User: The target is the transcriptional regulator MraZ from a Phycisphaerae bacterium: MLFTGQTERSIDEKQRISIPKEMRKAFVTEDGSAVVYASPGPNDSIWLWPELKFEAWASMLEQSGLQEEVEMELAREIFSKTSRLEIDKAGRIRLPEKLLKFAQIERQAMLLGVQTHLEVVDANNRGASEDEIMPQQLRDLMHRVRKSRAQRP

The starting binder is a nanobody, numbered sequentially along its chain: QVQLVESGGRLVQTGGSLRLSCAASGDTKNIYVMGWFRQAPGKEREFVAAITGSEGRTYYADSVAGRFTISRDNAKNTVALQMNSLKPEDTAIYYCAAKNLISAVYEYDYWGQGTQVTVSS

Model: All structures and effects described here come from computation, not from experiment.

User: The first candidate makes two binder edits, Val105Tyr and Tyr106Phe, in CDR3. Val105 has no steady contact, while Tyr106 lies against target Trp57, Met60, Leu61 and Ser64 and hydrogen-bonds to Trp57's backbone. Is binding impaired?

Model: Not at all; predicted binding is enhanced. Tyr105 reaches target Met60, Phe106 keeps Trp57, Met60 and Leu61, and binder Ala104 gains a backbone hydrogen bond to Trp57. Fuller coverage of this hydrophobic patch may help, though neither edit can be credited alone. This becomes the template, the best design so far, on which edits are made.

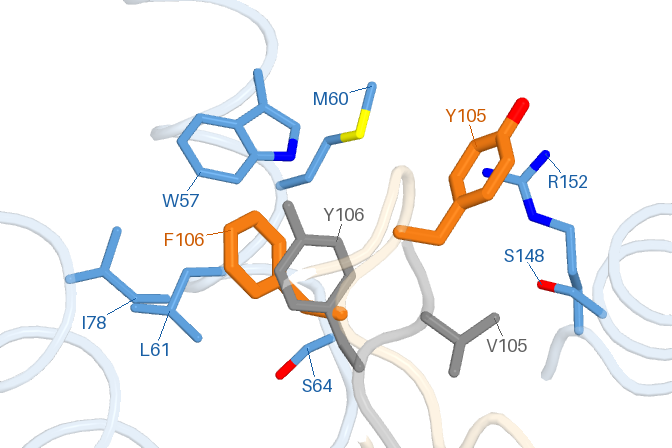
Val105Tyr and Tyr106Phe by target Trp57, Met60 and Leu61, with old side chains gray, new ones orange and target residues blue. Each close-up shows one of several predicted models, with close polar atoms joined by dashes; a bond that most other predictions lack is treated as absent in the text.

User: In CDR2, Ser54 has no stable partner and Arg57 grazes target Glu73. How is binding affected by Ser54Tyr with Arg57Tyr?

Model: Negatively, in the prediction. Neither tyrosine adds a contact, and binder Tyr32 stops packing against Glu73, which may explain the decline.

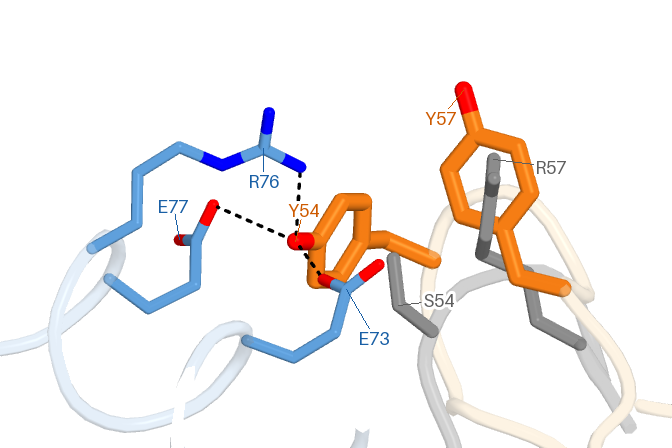
Ser54Tyr and Arg57Tyr, with target Glu73, Arg76 and Glu77.

User: Ile102 in CDR3 nestles among target Pro40, Gly41, Pro42, Trp47 and Ile78. Would Ile102Gly make binding worse or better?

Model: Far worse, as modelled. Glycine only brushes those residues, and the binder shifts, making some new contacts but losing hydrogen bonds to target Asn43 and Trp57. The likely cost is an emptied hydrophobic pocket.

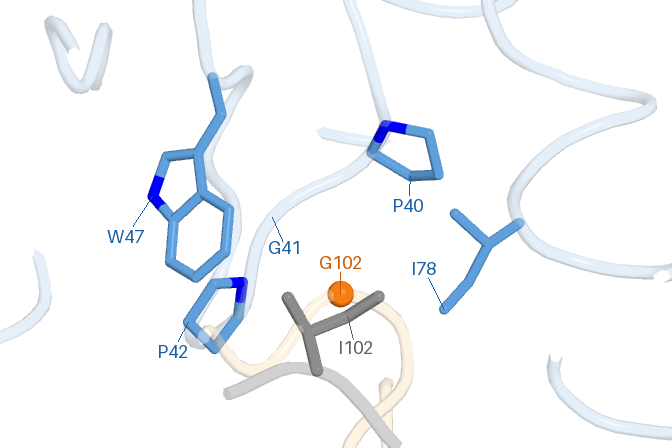
Ile102Gly among target Pro40, Gly41, Pro42, Trp47 and Ile78.

User: In CDR3, Asn100 makes no lasting contact and Tyr105 rests on target Met60. Is Asn100Tyr with Tyr105Phe predicted to strengthen or weaken binding?

Model: It is predicted to weaken it. Tyr100 finds no partner and Phe105 keeps Met60, but binder Asn30 loses its hydrogen bonds to target Asn43. Contacts at the edited sites don't explain the result.

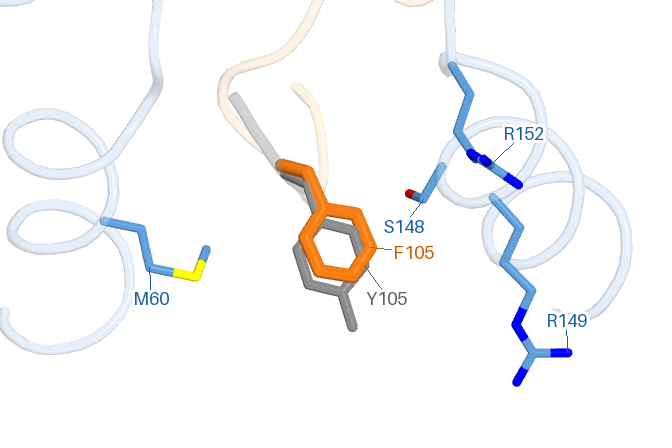
Tyr105Phe beside target Met60.

User: Asp27 in CDR1 grazes target Asn43, and Leu101 in CDR3 leans on target Glu77. Does Asp27Arg with Leu101Tyr reduce the binder's hold?

Model: Yes, the predicted hold is greatly reduced. The binder can't be placed reliably, so there are no new contacts to read. Tyrosine may be too bulky at 101, but the edits aren't separated.

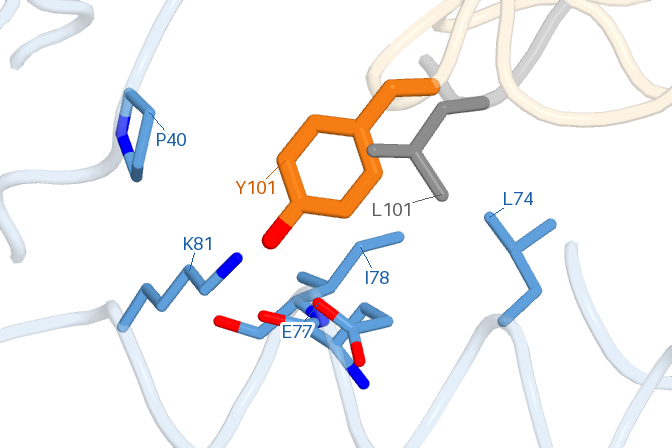
Leu101Tyr near target Leu74, Glu77 and Ile78.

User: Is binding impaired by Tyr105Glu, which replaces the binder's ring on target Met60?

Model: Yes, predicted binding is impaired. Glu105 forms a salt bridge with target Lys147 but gives up Met60, suggesting that nonpolar packing is worth more here than the charge pair.

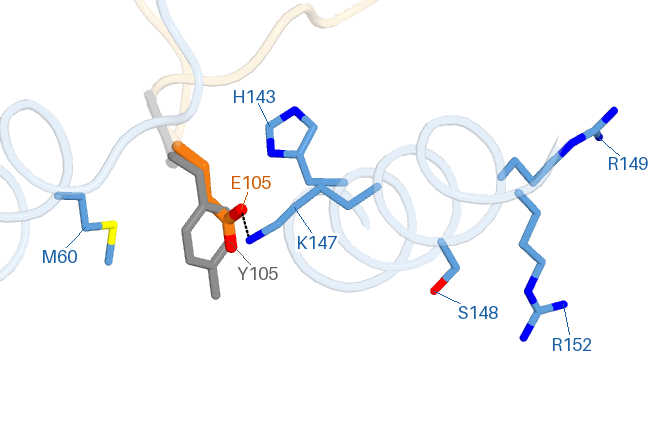
Tyr105Glu with target Met60 and Lys147.

User: Tyr59 in CDR2 sits against target Glu69 and Val70 and hydrogen-bonds to Glu73, while binder Leu101 meets target Glu77. How is binding affected by Tyr59Lys with Leu101Lys?

Model: Very negatively, by prediction, and no dependable bound arrangement emerges. Lysines might seem suited to these glutamates, but they probably can't replace the lost packing at one or both sites.

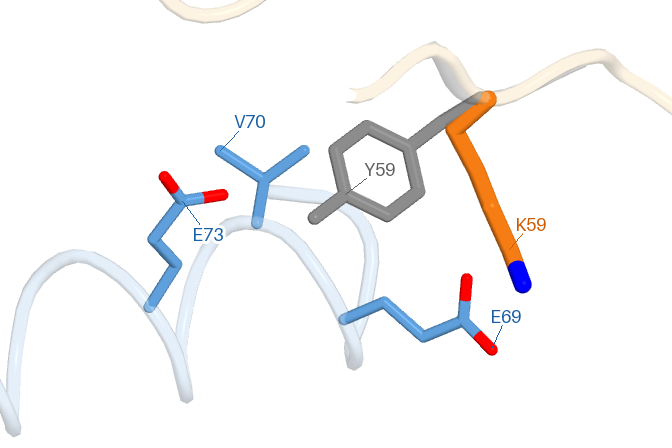
Tyr59Lys laid onto the template's pose, by target Glu69, Val70 and Glu73.

User: Binder Asp27 only skims target Asn43. Would Asp27Ser make binding worse or better?

Model: Neither; computed binding is about the same. Ser27 has no steady contact, and although the binder shifts and its Ala104 loses the bond to target Trp57, the aspartate seems dispensable. The template stays unchanged.

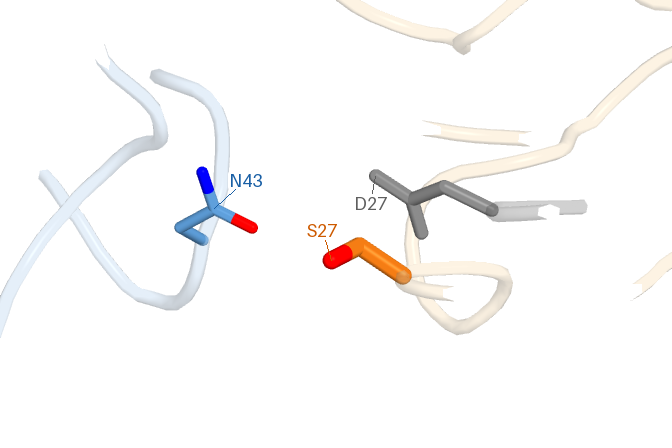
Asp27Ser near target Asn43.

User: Thr52 and Tyr59 in CDR2 both hydrogen-bond to target Glu73. Is Thr52Pro with Tyr59Asp predicted to strengthen or weaken binding?

Model: It is predicted to weaken it sharply, leaving the binder's placement uncertain. Proline can't donate that hydrogen bond, and aspartate brings negative charge toward target Glu69 and Glu73. Either could be responsible.

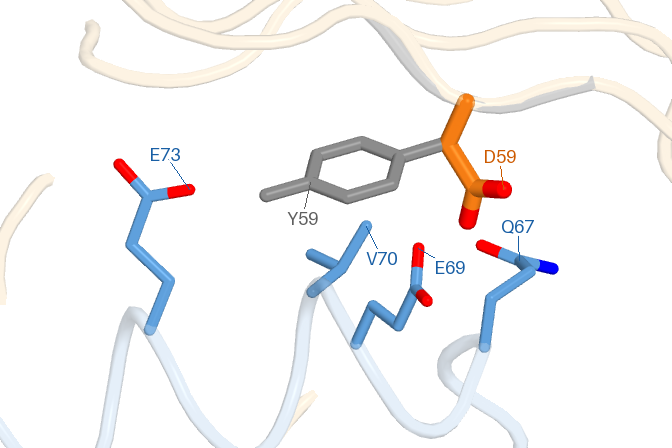
Tyr59Asp overlaid on the template's pose, near target Glu69, Val70 and Glu73.

User: In CDR3, Leu101 rests on target Glu77 and Tyr110 just reaches target Arg144. Does Leu101Val with Tyr110Phe loosen the hold?

Model: Yes, the modelled hold is much looser. Val101 only skims target Leu74, Glu77 and Ile78, Phe110 has no stable partner, and binder Asn30 loses its bond to target Asn43's backbone. Valine may fit poorly, though the edit at 110 could contribute.

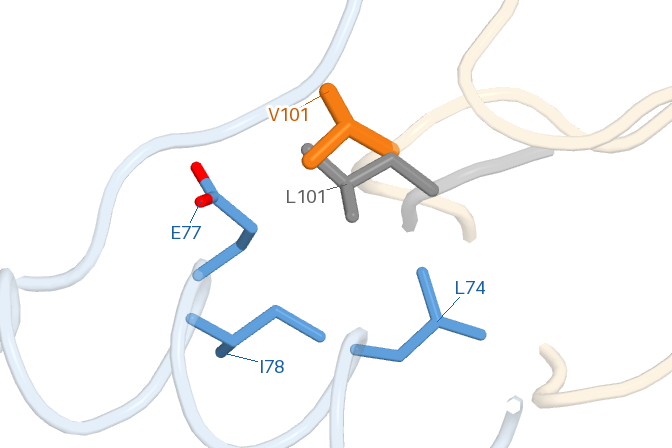
Leu101Val by target Leu74, Glu77 and Ile78.

User: Binder Ile102 occupies the pocket between target Pro40, Gly41, Pro42, Trp47 and Ile78. Is binding impaired by Ile102Phe?

Model: Yes, it is expected to be impaired. The ring reaches the target's own Phe102 but leaves Pro42 and Trp47, and the binder moves, losing hydrogen bonds to target Asn43 and Trp57. It is probably too large to seat well.

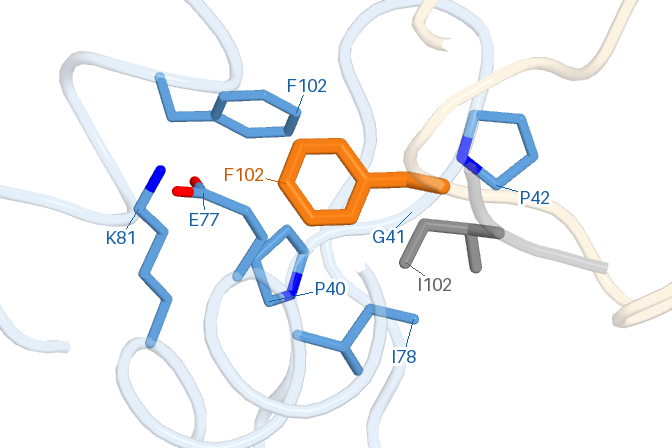
Ile102Phe with target Pro40, Gly41, Ile78 and Phe102.

User: Tyr32 in CDR1 lies along target Glu73, Leu74 and Glu77, hydrogen-bonding to Glu73, and Ala50 in CDR2 brushes target Val70. How is binding affected by Tyr32Lys with Ala50Ser?

Model: Very negatively, according to the prediction, which yields no trustworthy complex. Losing the ring from this target helix is a plausible cause, but Ala50Ser can't be ruled out.

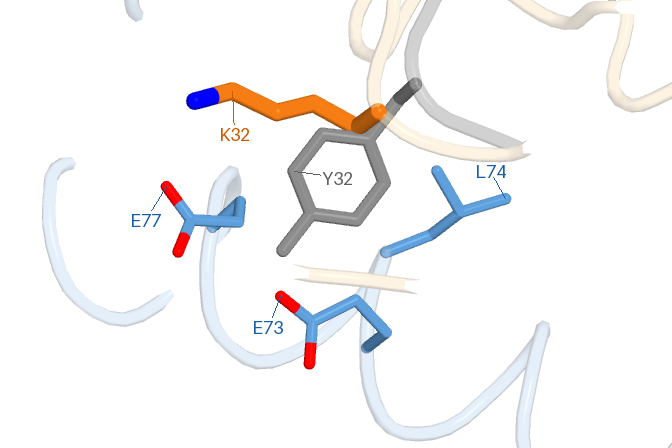
Tyr32Lys beside target Glu73, Leu74 and Glu77.

User: Would Leu101Ile alone, at the binder's contact with target Glu77, make binding worse or better?

Model: Far worse, as computed. Ile101 still meets Glu77, yet binder Asn30 loses its hydrogen bonds to target Asn43. Branching next to the backbone may disturb how the loop sits, which would also fit the valine candidate.

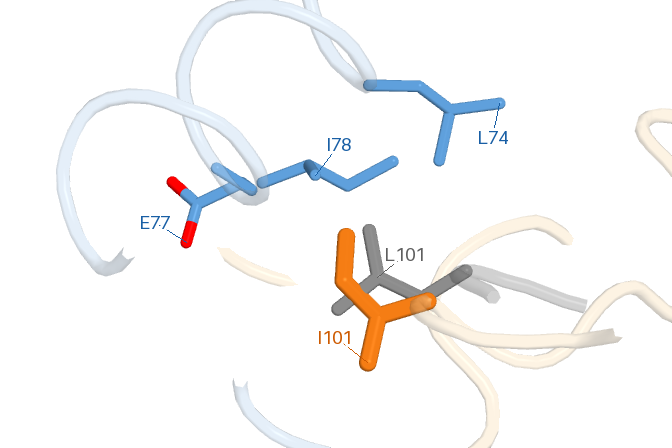
Leu101Ile against target Leu74, Glu77 and Ile78.

User: Ile102Val trims the binder side chain held by target Pro40, Gly41, Pro42, Trp47 and Ile78. Is it predicted to strengthen or weaken binding?

Model: It is predicted to strengthen it. Val102 trades Ile78 for target Trp57 and keeps the rest. Given glycine and phenylalanine, the pocket seems to prefer being filled by something compact. The template now carries Val102.

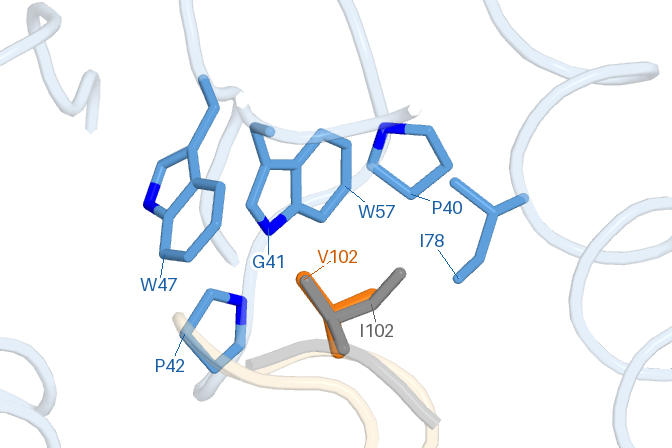
Ile102Val among target Pro40, Pro42, Trp47, Trp57 and Ile78.

User: Asn30 in CDR1 touches target Asn43 and hydrogen-bonds to its side chain and backbone. Does Asn30Tyr reduce the hold?

Model: No, the predicted hold becomes firmer. Tyr30 lies across target Asn43 and Asp44 and hydrogen-bonds to Asp44 instead, while binder Val102 picks up target Ile78. The ring's broader contact with this loop probably outweighs the lost bonds. Tyr30 joins the template.

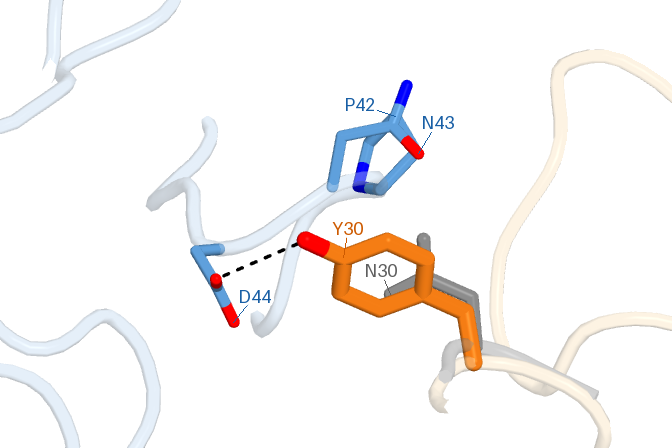
Asn30Tyr by target Pro42, Asn43 and Asp44.

User: Binder Phe106 covers target Trp57, Met60 and Leu61. Is binding impaired by Phe106Gly?

Model: Yes, modelled binding is severely impaired. Gly106 makes a backbone hydrogen bond to target Ser64, and binder Val33 reaches target Leu74, but these apparently can't make up for uncovering the hydrophobic patch.

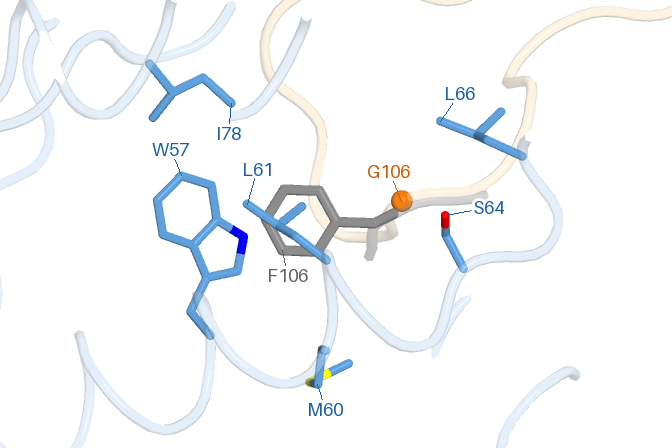
Phe106Gly with target Trp57, Met60, Leu61 and Ser64.

User: Binder Val102 fills the pocket by target Pro42 and Trp47, and binder Phe106 sits on target Trp57, Met60 and Leu61. How is binding affected by Val102Met with Phe106Tyr?

Model: Very negatively, as predicted. Met102 loses Pro42, while Tyr106 regains target Ser64 and the bond to Trp57's backbone. Binder Tyr32 gains a hydrogen bond to target Glu77, but binder Ala104 loses its own to Trp57. Methionine may crowd the pocket, or the hydroxyl may unsettle the loop.

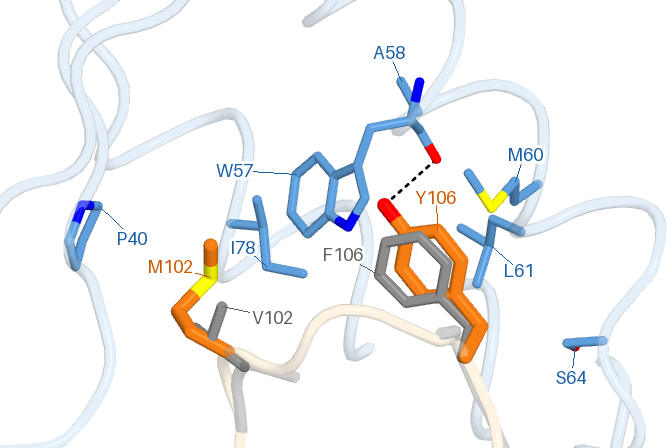
Val102Met and Phe106Tyr near target Pro40, Trp57, Met60 and Leu61.

User: Arg57 in CDR2 lies near target Arg76, another positive charge. Would Arg57Lys make binding worse or better?

Model: Neither, by prediction. Lys57 makes only glancing contact with target Glu73 and keeps the positive charge, which may be why little changes. The template retains Arg57.

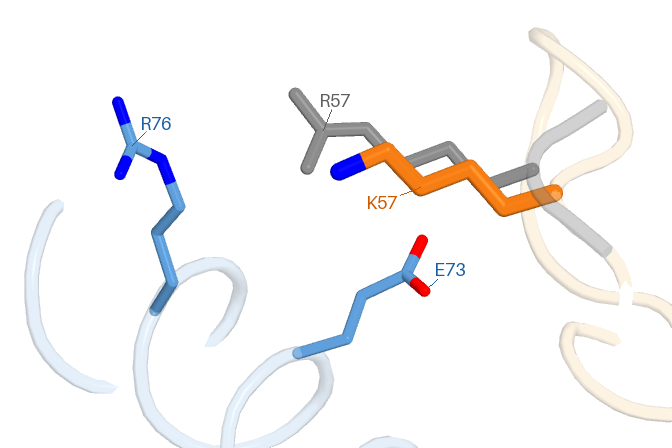
Arg57Lys with target Glu73 and Arg76.

User: Which design is best overall?

Model: The template carrying Asn30Tyr, Ile102Val, Val105Tyr and Tyr106Phe, which has a confidently modelled interface and is predicted to bind far better than the start: QVQLVESGGRLVQTGGSLRLSCAASGDTKYIYVMGWFRQAPGKEREFVAAITGSEGRTYYADSVAGRFTISRDNAKNTVALQMNSLKPEDTAIYYCAAKNLVSAYFEYDYWGQGTQVTVSS

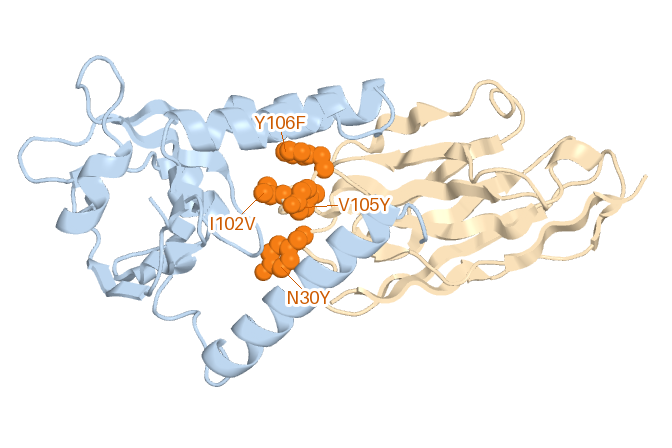
The final complex, with the target pale blue, the binder pale orange and the changed side chains as orange spheres.

User: What does this target want from a binder?

Model: The predictions favor closely fitted hydrophobic side chains in CDR3: a compact valine at 102 for the pocket around target Pro40, Pro42 and Trp47, aromatic rings at 105 and 106 over target Trp57, Met60 and Leu61, and leucine at 101 against target Glu77 and Ile78.

They also favor residues that both pack and hydrogen-bond, with binder Tyr30 on the target's Asn43 and Asp44 loop. Binder Tyr32, Thr52 and Tyr59 appear worth keeping around target Glu73, though that evidence comes from paired edits.

They disfavor glycine at binder 102 or 106, extra bulk at 102, glutamate at 105, even the mild change to isoleucine at 101, and probably trading packing residues for lysines simply because the nearby target surface is acidic.